Mutations at the interface between a nanobody and bacterial flavodoxin

Target sequence, bacterial flavodoxin: MKILVVFYSWKGKTRLVASSISKVLGADLKEIKEIEERRGPFSFLSAGYSAARGECSKIKPFDFKLEAYDLIFLGTPVWAMRPAPAVNAFISKAKLKGKKFVLFATMGIFGGKKTISIVKEMIEAKQGRVVSSFIVIKTGGVKREEMIRRAEEIAKKFIKQGRKEVR

Starting nanobody sequence: QVQLQESGGGLVQAGGSLRLSCAASGTTSSIIVMGWYRQAPGKERELVAGISSNGITKYADSVKSRFTISRDNAKNTVYLQMNSLKPEDTAVYYCAARLSSDLNKDYWGQGTQVTVSS

Computed backbone of the complex, before any changes:
């Protein structure tokens, strides 16, 4: 089974989760990057505004050759109860027909389930298949090490259970 | 050509209150973020509070619970209610705005002085 982890991250929390999952799974890792880095405190607010509207942001050139992969993990931070605009852009540009996805979201307090549902709908509208999903909570002073541990536990559980179900 | 006009600054005793206002004009673009920065002598300009047109807010930790930001979208006006003022709140307060057409460009007012005496 050849696995790809695709993600967008602004402040590094989603990158930390994606990197940890990729290491445990032996998966390839690809980051979606916006053409312009979001800067300054107002970017938190404008990013939330854009996500709430379902906008696609401009992303850097990305290798959309997904045919080599049996399973794709797709990760997003939760912004205003929505996926990040860069993830919307990836989904809109990629050929998803027949591809299997595991979705994950990194969230503060709430909105992870709604975010996952929205990403699932977008993938399914392009004839992709979502086979599983999970949420990683980052609130309450959660440390870097704890986020790594949570991500590793999820990936190990997937190996144990996912191999049975994908077969 | 966005113009931002602040008002409401002044001198106040510690423990007192002030209300700042900032009206934006000179644009047909939507103003998606408005807010306030401040700069004390010899310090870097810092965010005080910001608010998006759909009501999302952000506050500096030092002013949380004492300051309240709000906006009137129809008037393109942002307000900052400053309660329980401390001498360390003394600064020039700058209104700032970000348009829907901009990713990282902010527009700035001329600033209004707030002085909190002990």
């Amino acid at each position: 089974m050849k696995i790809l982890v695709v993600f967008y991250s602004w402040k590094g929390k989603t990158r930390l989760v994606a990197s940890s999952i990729s290491k445990v799974l032996g998966a390839d890792l690809k980051e979606i990057k916006e053409i312009e880095e979001r800067r300054g405190p107002f970017s938190f607010l404008s990013a939330g505004y854009s996500a709430a509207r379902g906008e696609c942001s401009k992303i850097k050139p990305f290798d959309f050759k997904l045919e080599a992969y049996d399973l794709i993990f797709l990760g997003t931070p939760v912004w205003a109860m929505r996926p990040a605009p860069a993830v919307n852009a990836f989904i809109s540009k990629a050929k998803l027909k027949g591809k299997k996805f595991v979705l994950f979201a990194t969230m503060g307090i709430f909105g992870g389930k709604k975010t996952i549902s929205i990403v699932k709908e977008m993938i399914e509208a392009k004839q992709g298949r979502v086979v599983s999903s999970f949420i990683v909570i980052k609130t309450g002073g959660v440390k870097r090490e704890e986020m790594i541990r949570r991500a590793e536990e999820i990936a190990k559980k997937f190996i144990k259970q996912g191999r049975k179900e994908v077969r | 050509q966005v113009q931002l006009q602040e008002s409401g600054g002044g001198l106040v005793q510690a423990g007192g209150s002030l209300r700042l206002s900032c009206a934006a004009s000179g644009t047909t673009s939507s103003i998606i973020v408005m807010g306030w920065y401040r700069q004390a002598p010899g310090k870097e300009r810092e965010l005080v509070a910001g608010i998006s047109s759909n009501g999302i807010t952000k506050y500096a930790d030092s002013v949380k619970s004492r300051f309240t930001i709000s906006r009137d979208n129809a008037k393109n006006t942002v307000y900052l209610q400053m309660n329980s003022l401390k001498p360390e709140d003394t600064a020039v307060y700058y209104c700032a705005a970000r348009l829907s057409s901009d990713l990282n460009k902010d527009y700035w007012g001329q600033g209004t002085q707030v002085t909190v005496s002990s």

The site on flavodoxin was a helix presenting P41, F42, F44, L45 and Y49, together with the charged loop before it, E36 to R39. In the starting complex, binder residues V33, Y37, L47, A96 and R98 surrounded target F42, while binder I32, I56 and K58 lay against other parts of the helix. In CDR3, R98 also hydrogen-bonded to target S43 and S46, and binder L103 and N104 met the loop.

All structures and binding outcomes described here were computed, not measured. Residues are numbered sequentially along each chain, without an antibody numbering scheme. Each variant was made from, and compared with, the best design up to that point, called the working design.

When L103K was introduced into CDR3, the predicted complex was about as tight as before, and the mutation was not kept. The leucine had rested against target E36 and R38, whereas the lysine only grazed E36, and binder N104 lost its hydrogen bond to target S43. A positive charge near the glutamate thus produced no salt bridge, and the lost packing appeared to matter little.

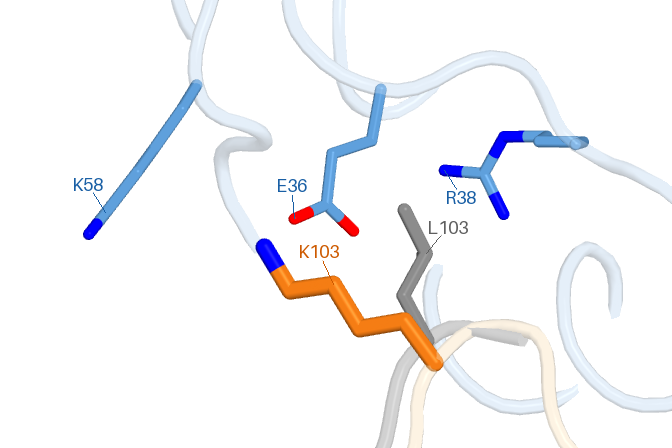
Binder mutation L103K beside target E36, R38 and K58, with the old side chain in gray, the new one in orange and target residues in blue. Only one of the repeated predictions is pictured each time, with dashes for its possible hydrogen bonds; the discussion ignores those that don't recur across predictions.

Following G35Y in CDR1, the nanobody was predicted to bind far more weakly, and glycine was retained. G35 had made only marginal contact with target F42, and the tyrosine variant could not be placed reliably on the target. A large ring here probably occupied space needed by F42 or the binder residues around it.

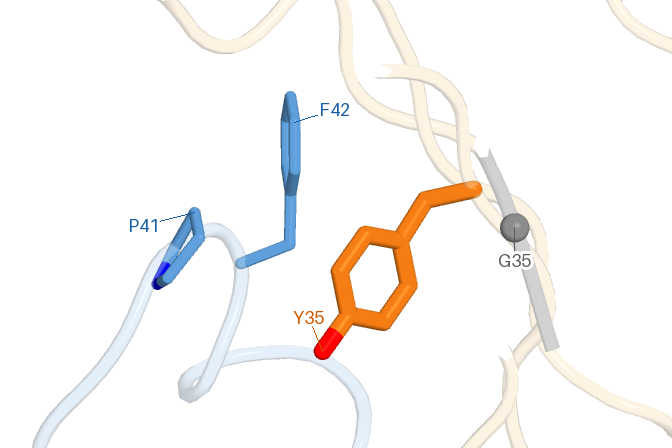
Binder mutation G35Y, shown with target P41 and F42.

With S53R in CDR2, the complex was expected to be more stable. The serine had scarcely reached target Y49, but the arginine packed against it. Its long chain and flat guanidinium group are well suited to lying along an aromatic ring, which may explain the gain. This variant became the working design.

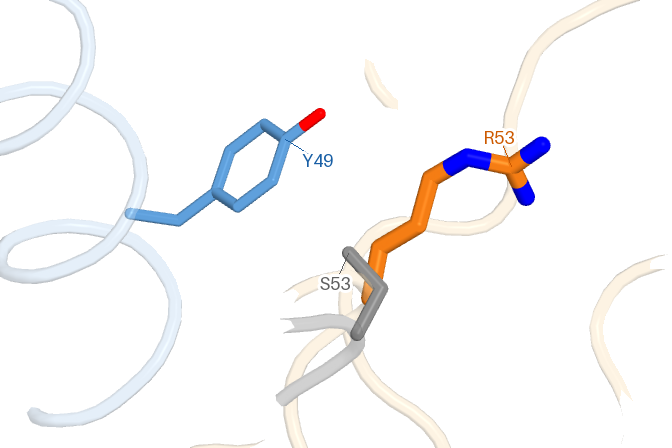
Binder mutation S53R, shown with target Y49.

When S101T was introduced into CDR3, the modelled complex was essentially no different in strength. Neither serine nor threonine made a lasting contact with the target, so the added methyl group apparently had nothing to act on. The working design kept S101.

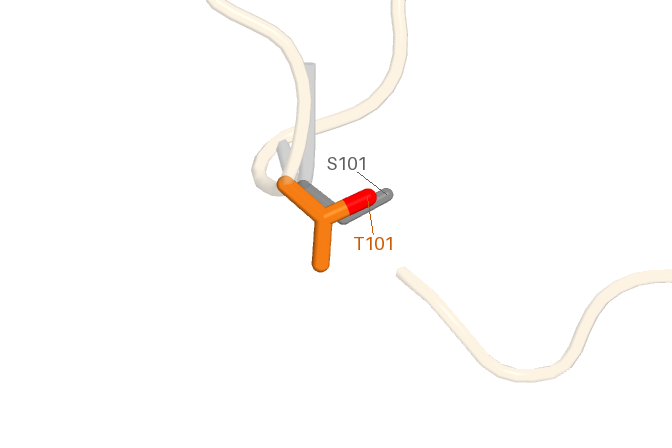
Binder mutation S101T, with no target residue near enough to be drawn.

Following I56M in CDR2, predicted binding was stronger. The isoleucine had lain against target L45, whereas the methionine reached G48 and Y49, a turn farther along the helix. A glycine leaves a shallow hollow on a helix surface, and the flexible, unbranched methionine plausibly fitted this spot beside the tyrosine better. I56M was carried forward with S53R.

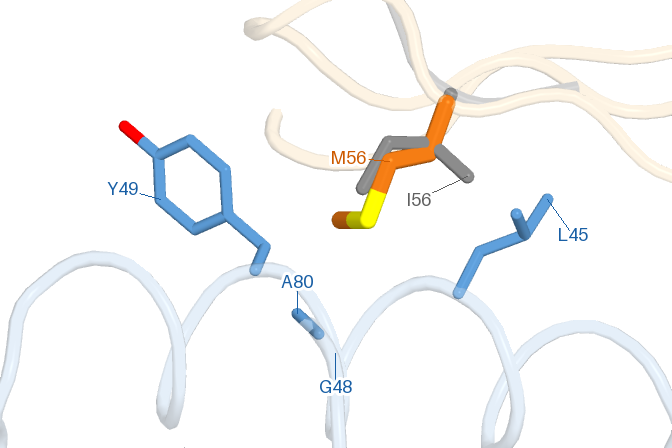
Binder mutation I56M near target L45, G48, Y49 and A80.

With K58R in the binder's CDR2, the complex was expected to be about as stable as before, and lysine stayed. Both side chains leaned on target F44 and L45, suggesting that the hydrocarbon stem they share mattered more than the type of charged tip. Binder R98 gained a hydrogen bond to the backbone of target R39, without evident benefit.

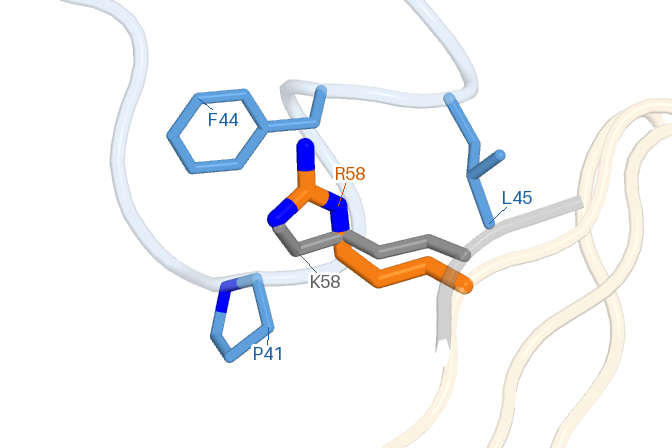
Binder mutation K58R beside target P41, F44 and L45.

When G50Y was introduced into CDR2, the computed complex was far weaker, and the variant was discarded. The glycine had only brushed target F42 and L45. The tyrosine packed against both and against P41, but the nanobody shifted on the target. Binder V33, L47 and S52 lost their contacts with target S46, F42 and Y49, respectively, while CDR3 formed new ones with target R39, S46 and Y49. The ring seemed to have gained its contacts by displacing the helix from a better fit.

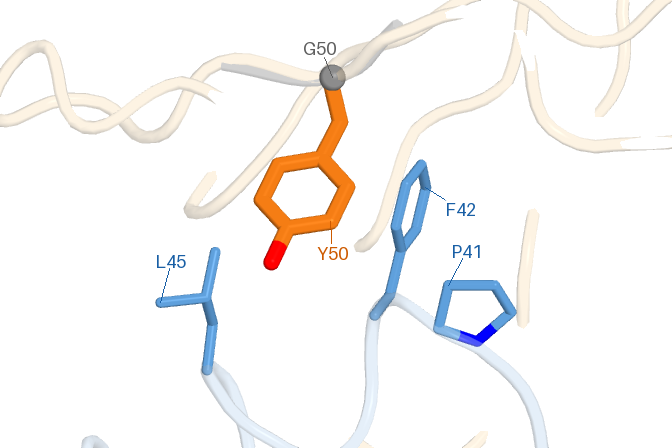
Binder mutation G50Y with target P41, F42 and L45, the previous binder superimposed on the new pose.

Following R98Y in CDR3, the nanobody was predicted to bind much more weakly, so arginine remained. R98 had both flanked target F42 and hydrogen-bonded to target S43 and S46. With tyrosine, no dependable binding arrangement emerged. A rigid ring presumably could not reproduce the combination of a flexible nonpolar stem and a branched hydrogen-bonding tip.

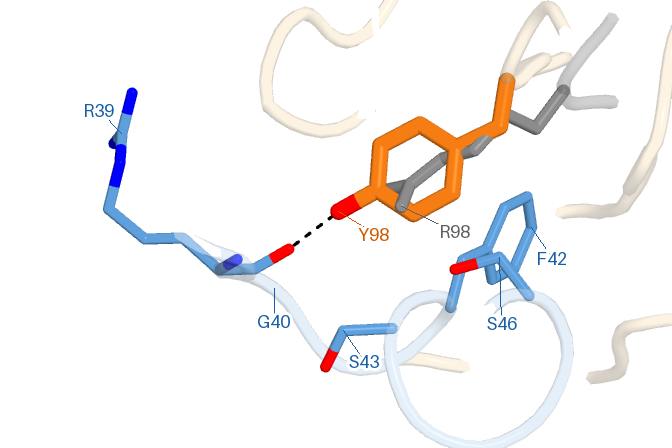
Binder mutation R98Y among target R39, G40, F42, S43 and S46.

With A96F at the base of CDR3, the complex was expected to be far less stable, and alanine was kept. The phenylalanine still touched target F42, as the alanine had, but binder R98 no longer did. Binder S52 also parted from target Y49, and binder L103 from target R38. The larger side chain probably crowded the pocket around F42, outweighing any benefit from pairing aromatic rings.

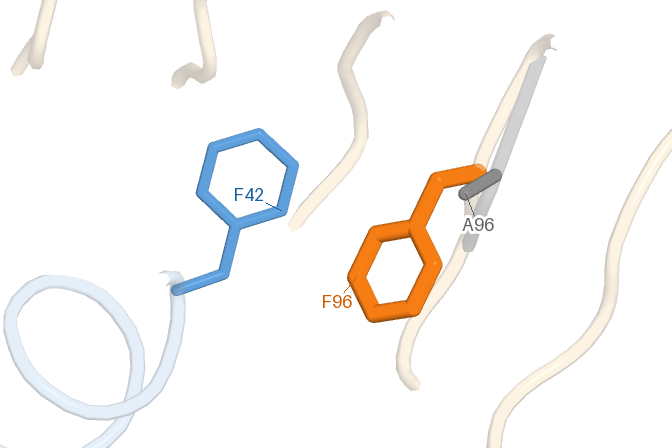
Binder mutation A96F, shown with target F42.

When G35L was introduced into CDR1, the predicted complex was far weaker, and the working design was unchanged. In place of the glycine's glancing contact with target F42, the model gave no trustworthy pose. Since an aliphatic side chain had now failed like the aromatic one, lack of room was the likeliest common cause.

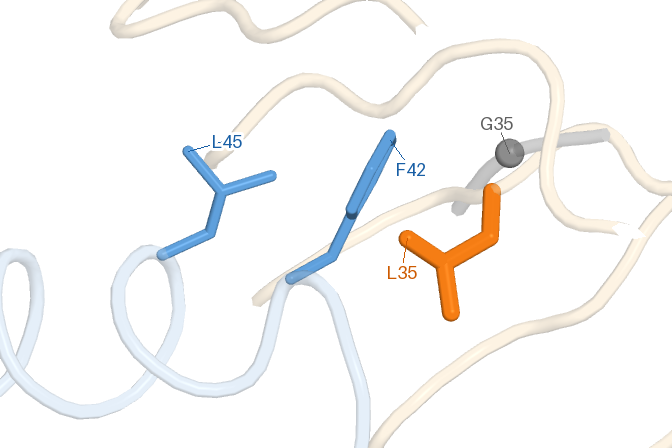
Binder mutation G35L near target F42 and L45.

Following S52Y in CDR2, computed binding was much weaker, and serine was retained. S52 sat against target Y49 in the working design, whereas the tyrosine variant had no well-defined position on the target. The space beside Y49 may have been too narrow for another ring, although no reliable contacts were available to confirm this.

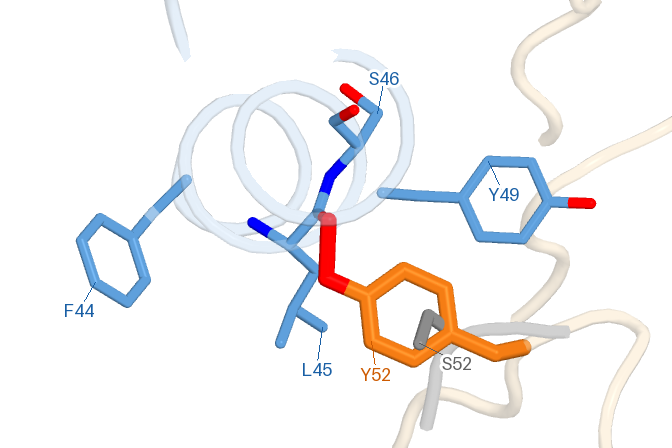
Binder mutation S52Y beside target F44, L45, S46 and Y49.

With S52F, the complex was likewise expected to be far less stable, and the mutation was dropped. The serine's contact with target Y49 again gave way to an uncertain pose. Phenylalanine lacks the hydroxyl of tyrosine, so the shared result pointed to the bulk of the ring.

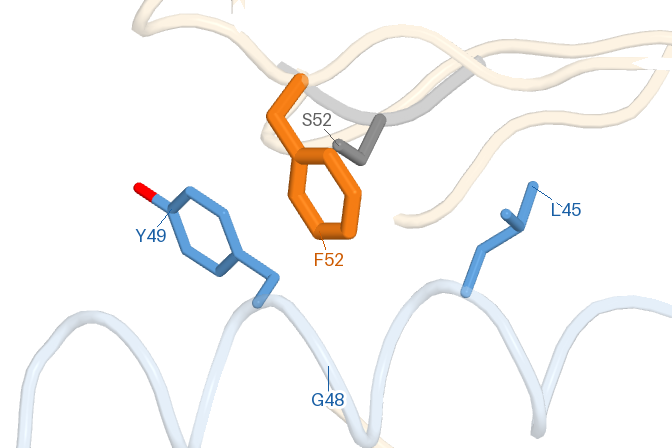
Binder mutation S52F beside target L45, G48 and Y49.

When N104R was introduced into CDR3, the modelled complex was weaker, and asparagine stayed. In the working design, N104 hydrogen-bonded to target E36 and to the backbone of E37 and R39, and also rested against R39. The arginine merely lay against E36, and binder L103 lost its packing on the loop. Binder R98 gained a bond to the target R39 backbone, but this apparently could not replace those made by the short amide.

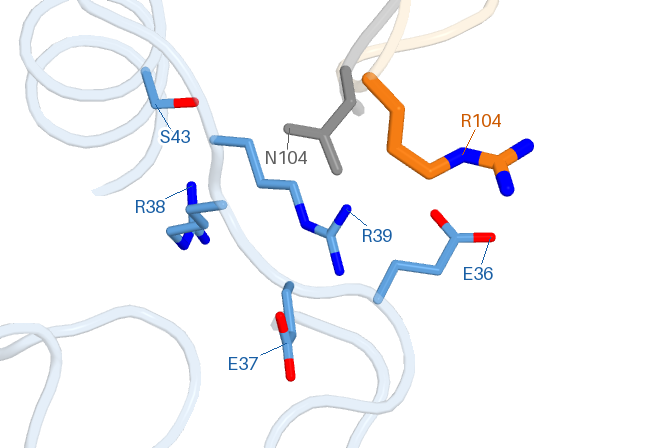
Binder mutation N104R with target E36, E37, R38, R39 and S43.

Following S52N, the nanobody was predicted to bind about as strongly as before, and the mutation was not adopted. The asparagine kept the contact with target Y49, added one with L45 and hydrogen-bonded to the L45 backbone, while binder M56 lost touch with Y49. These changes may have offset each other. Position 52 thus accepted a modestly larger polar residue where it had not accepted rings.

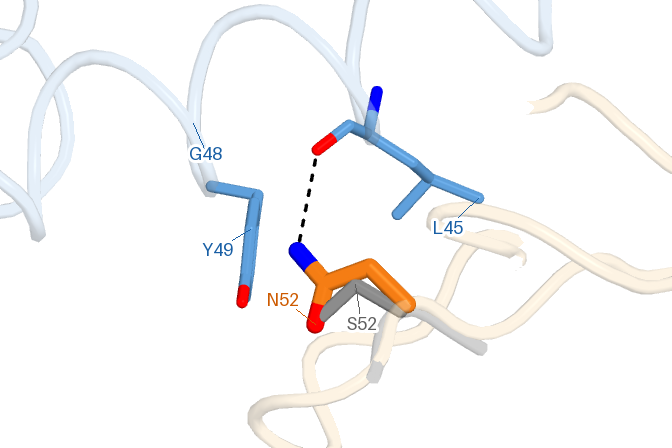
Binder mutation S52N near target L45, G48 and Y49.

With R98S, the complex was expected to be much less stable, and arginine was again kept. The serine hardly reached target F42 and made neither of the hydrogen bonds to S43 and S46. Farther away, binder S52 and M56 separated from target Y49, and binder K58 from target F44. As neither a small nor a large hydroxyl-bearing residue could stand in for it, R98 appeared to seat the helix through both its reach and its hydrogen bonds.

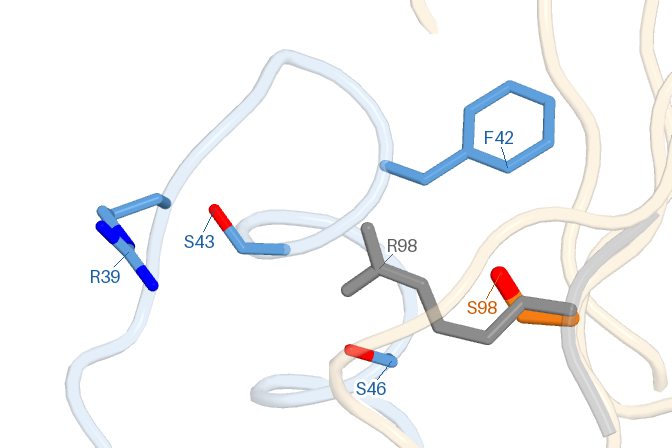
Binder mutation R98S among target R39, F42, S43 and S46.

When N104E was introduced, the predicted complex was weaker, and the variant was set aside. The glutamate stayed against target R39 and formed a salt bridge with it, and binder R98 and L103 gained hydrogen bonds to the R39 backbone. However, the asparagine's bonds to the loop disappeared, as did the contact of binder S52 with target Y49. With either charge unfavorable here, the likely requirement was a compact amide that can both donate and accept hydrogen bonds.

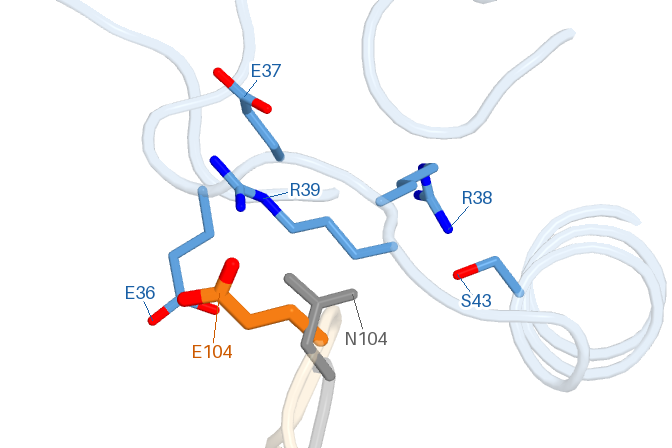
Binder mutation N104E with target E36, E37, R38, R39 and S43.

Following D102F in CDR3, the nanobody was predicted to bind more strongly. The aspartate had made no persistent contact, but the phenylalanine settled against target S50, E55, S57 and P85, extending the interface. Binder S101 now hydrogen-bonded to target E55 and, through its own backbone, to target R38. Binder R98 bonded to the target R39 backbone, while binder L103 withdrew from target E36 and R38. Burial of the ring, the new hydrogen bonds and removal of a negative charge near E55 may all have contributed. D102F joined S53R and I56M in the working design.

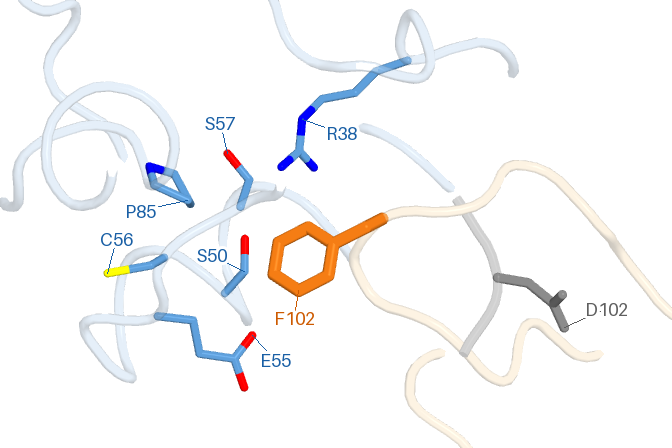
Binder mutation D102F with target R38, S50, E55, C56, S57 and P85, the previous binder superimposed on the new pose.

With R53Q in the binder's CDR2, the complex was expected to be about as stable as before, and arginine remained. The glutamine preserved the packing against target Y49 and added a hydrogen bond to it. This suggested that the earlier gain over serine came from reaching the tyrosine and did not require a positive charge.

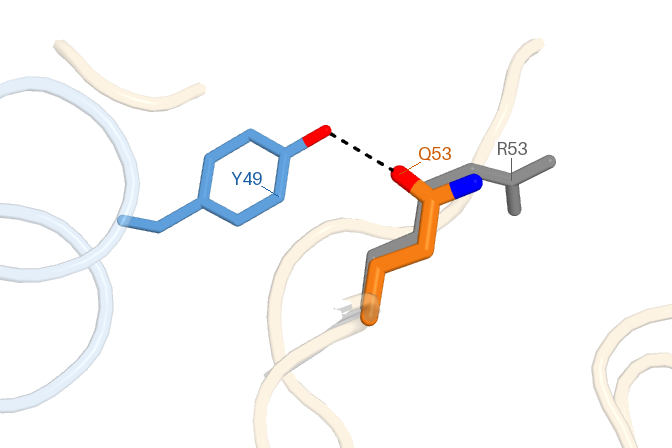
Binder mutation R53Q, shown with target Y49.

The best design overall carried S53R+I56M+D102F. It was predicted to bind far more strongly than the starting nanobody, and its interface was modelled with confidence.

Final nanobody sequence: QVQLQESGGGLVQAGGSLRLSCAASGTTSSIIVMGWYRQAPGKERELVAGISRNGMTKYADSVKSRFTISRDNAKNTVYLQMNSLKPEDTAVYYCAARLSSFLNKDYWGQGTQVTVSS

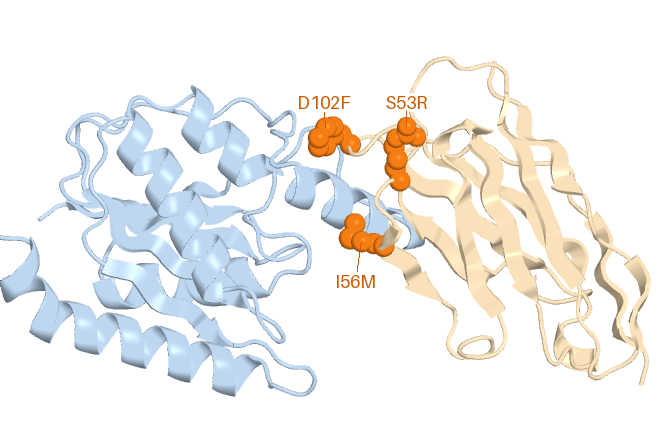
The whole final complex, with flavodoxin in pale blue, the nanobody in pale orange and the side chains changed by S53R+I56M+D102F as orange spheres.

Taken together, the predictions favored a binder that left room for target F42 in a pocket lined by binder V33, Y37, L47, A96 and R98, although the first three of these were never varied. They preferred glycine at binder positions 35 and 50 and alanine at 96 to the bulky residues tried. The main polar anchors were arginine at 98, which combined packing on target F42 with hydrogen bonds near the start of the helix, and asparagine at 104, whose amide suited the backbone of the target loop.

Around that core, the predictions favored added packing: a long arginine or glutamine at binder position 53 against target Y49, a flexible methionine at 56 over target G48 and Y49, and phenylalanine at 102 against target S50, E55, S57 and P85. Serine or asparagine served at binder position 52, and lysine or arginine at 58. The changes they disfavored were added bulk at binder positions 35, 50 and 96, aromatic rings at 52, replacement of R98, and exchange of the amide at 104 for a charge, even one that formed a salt bridge.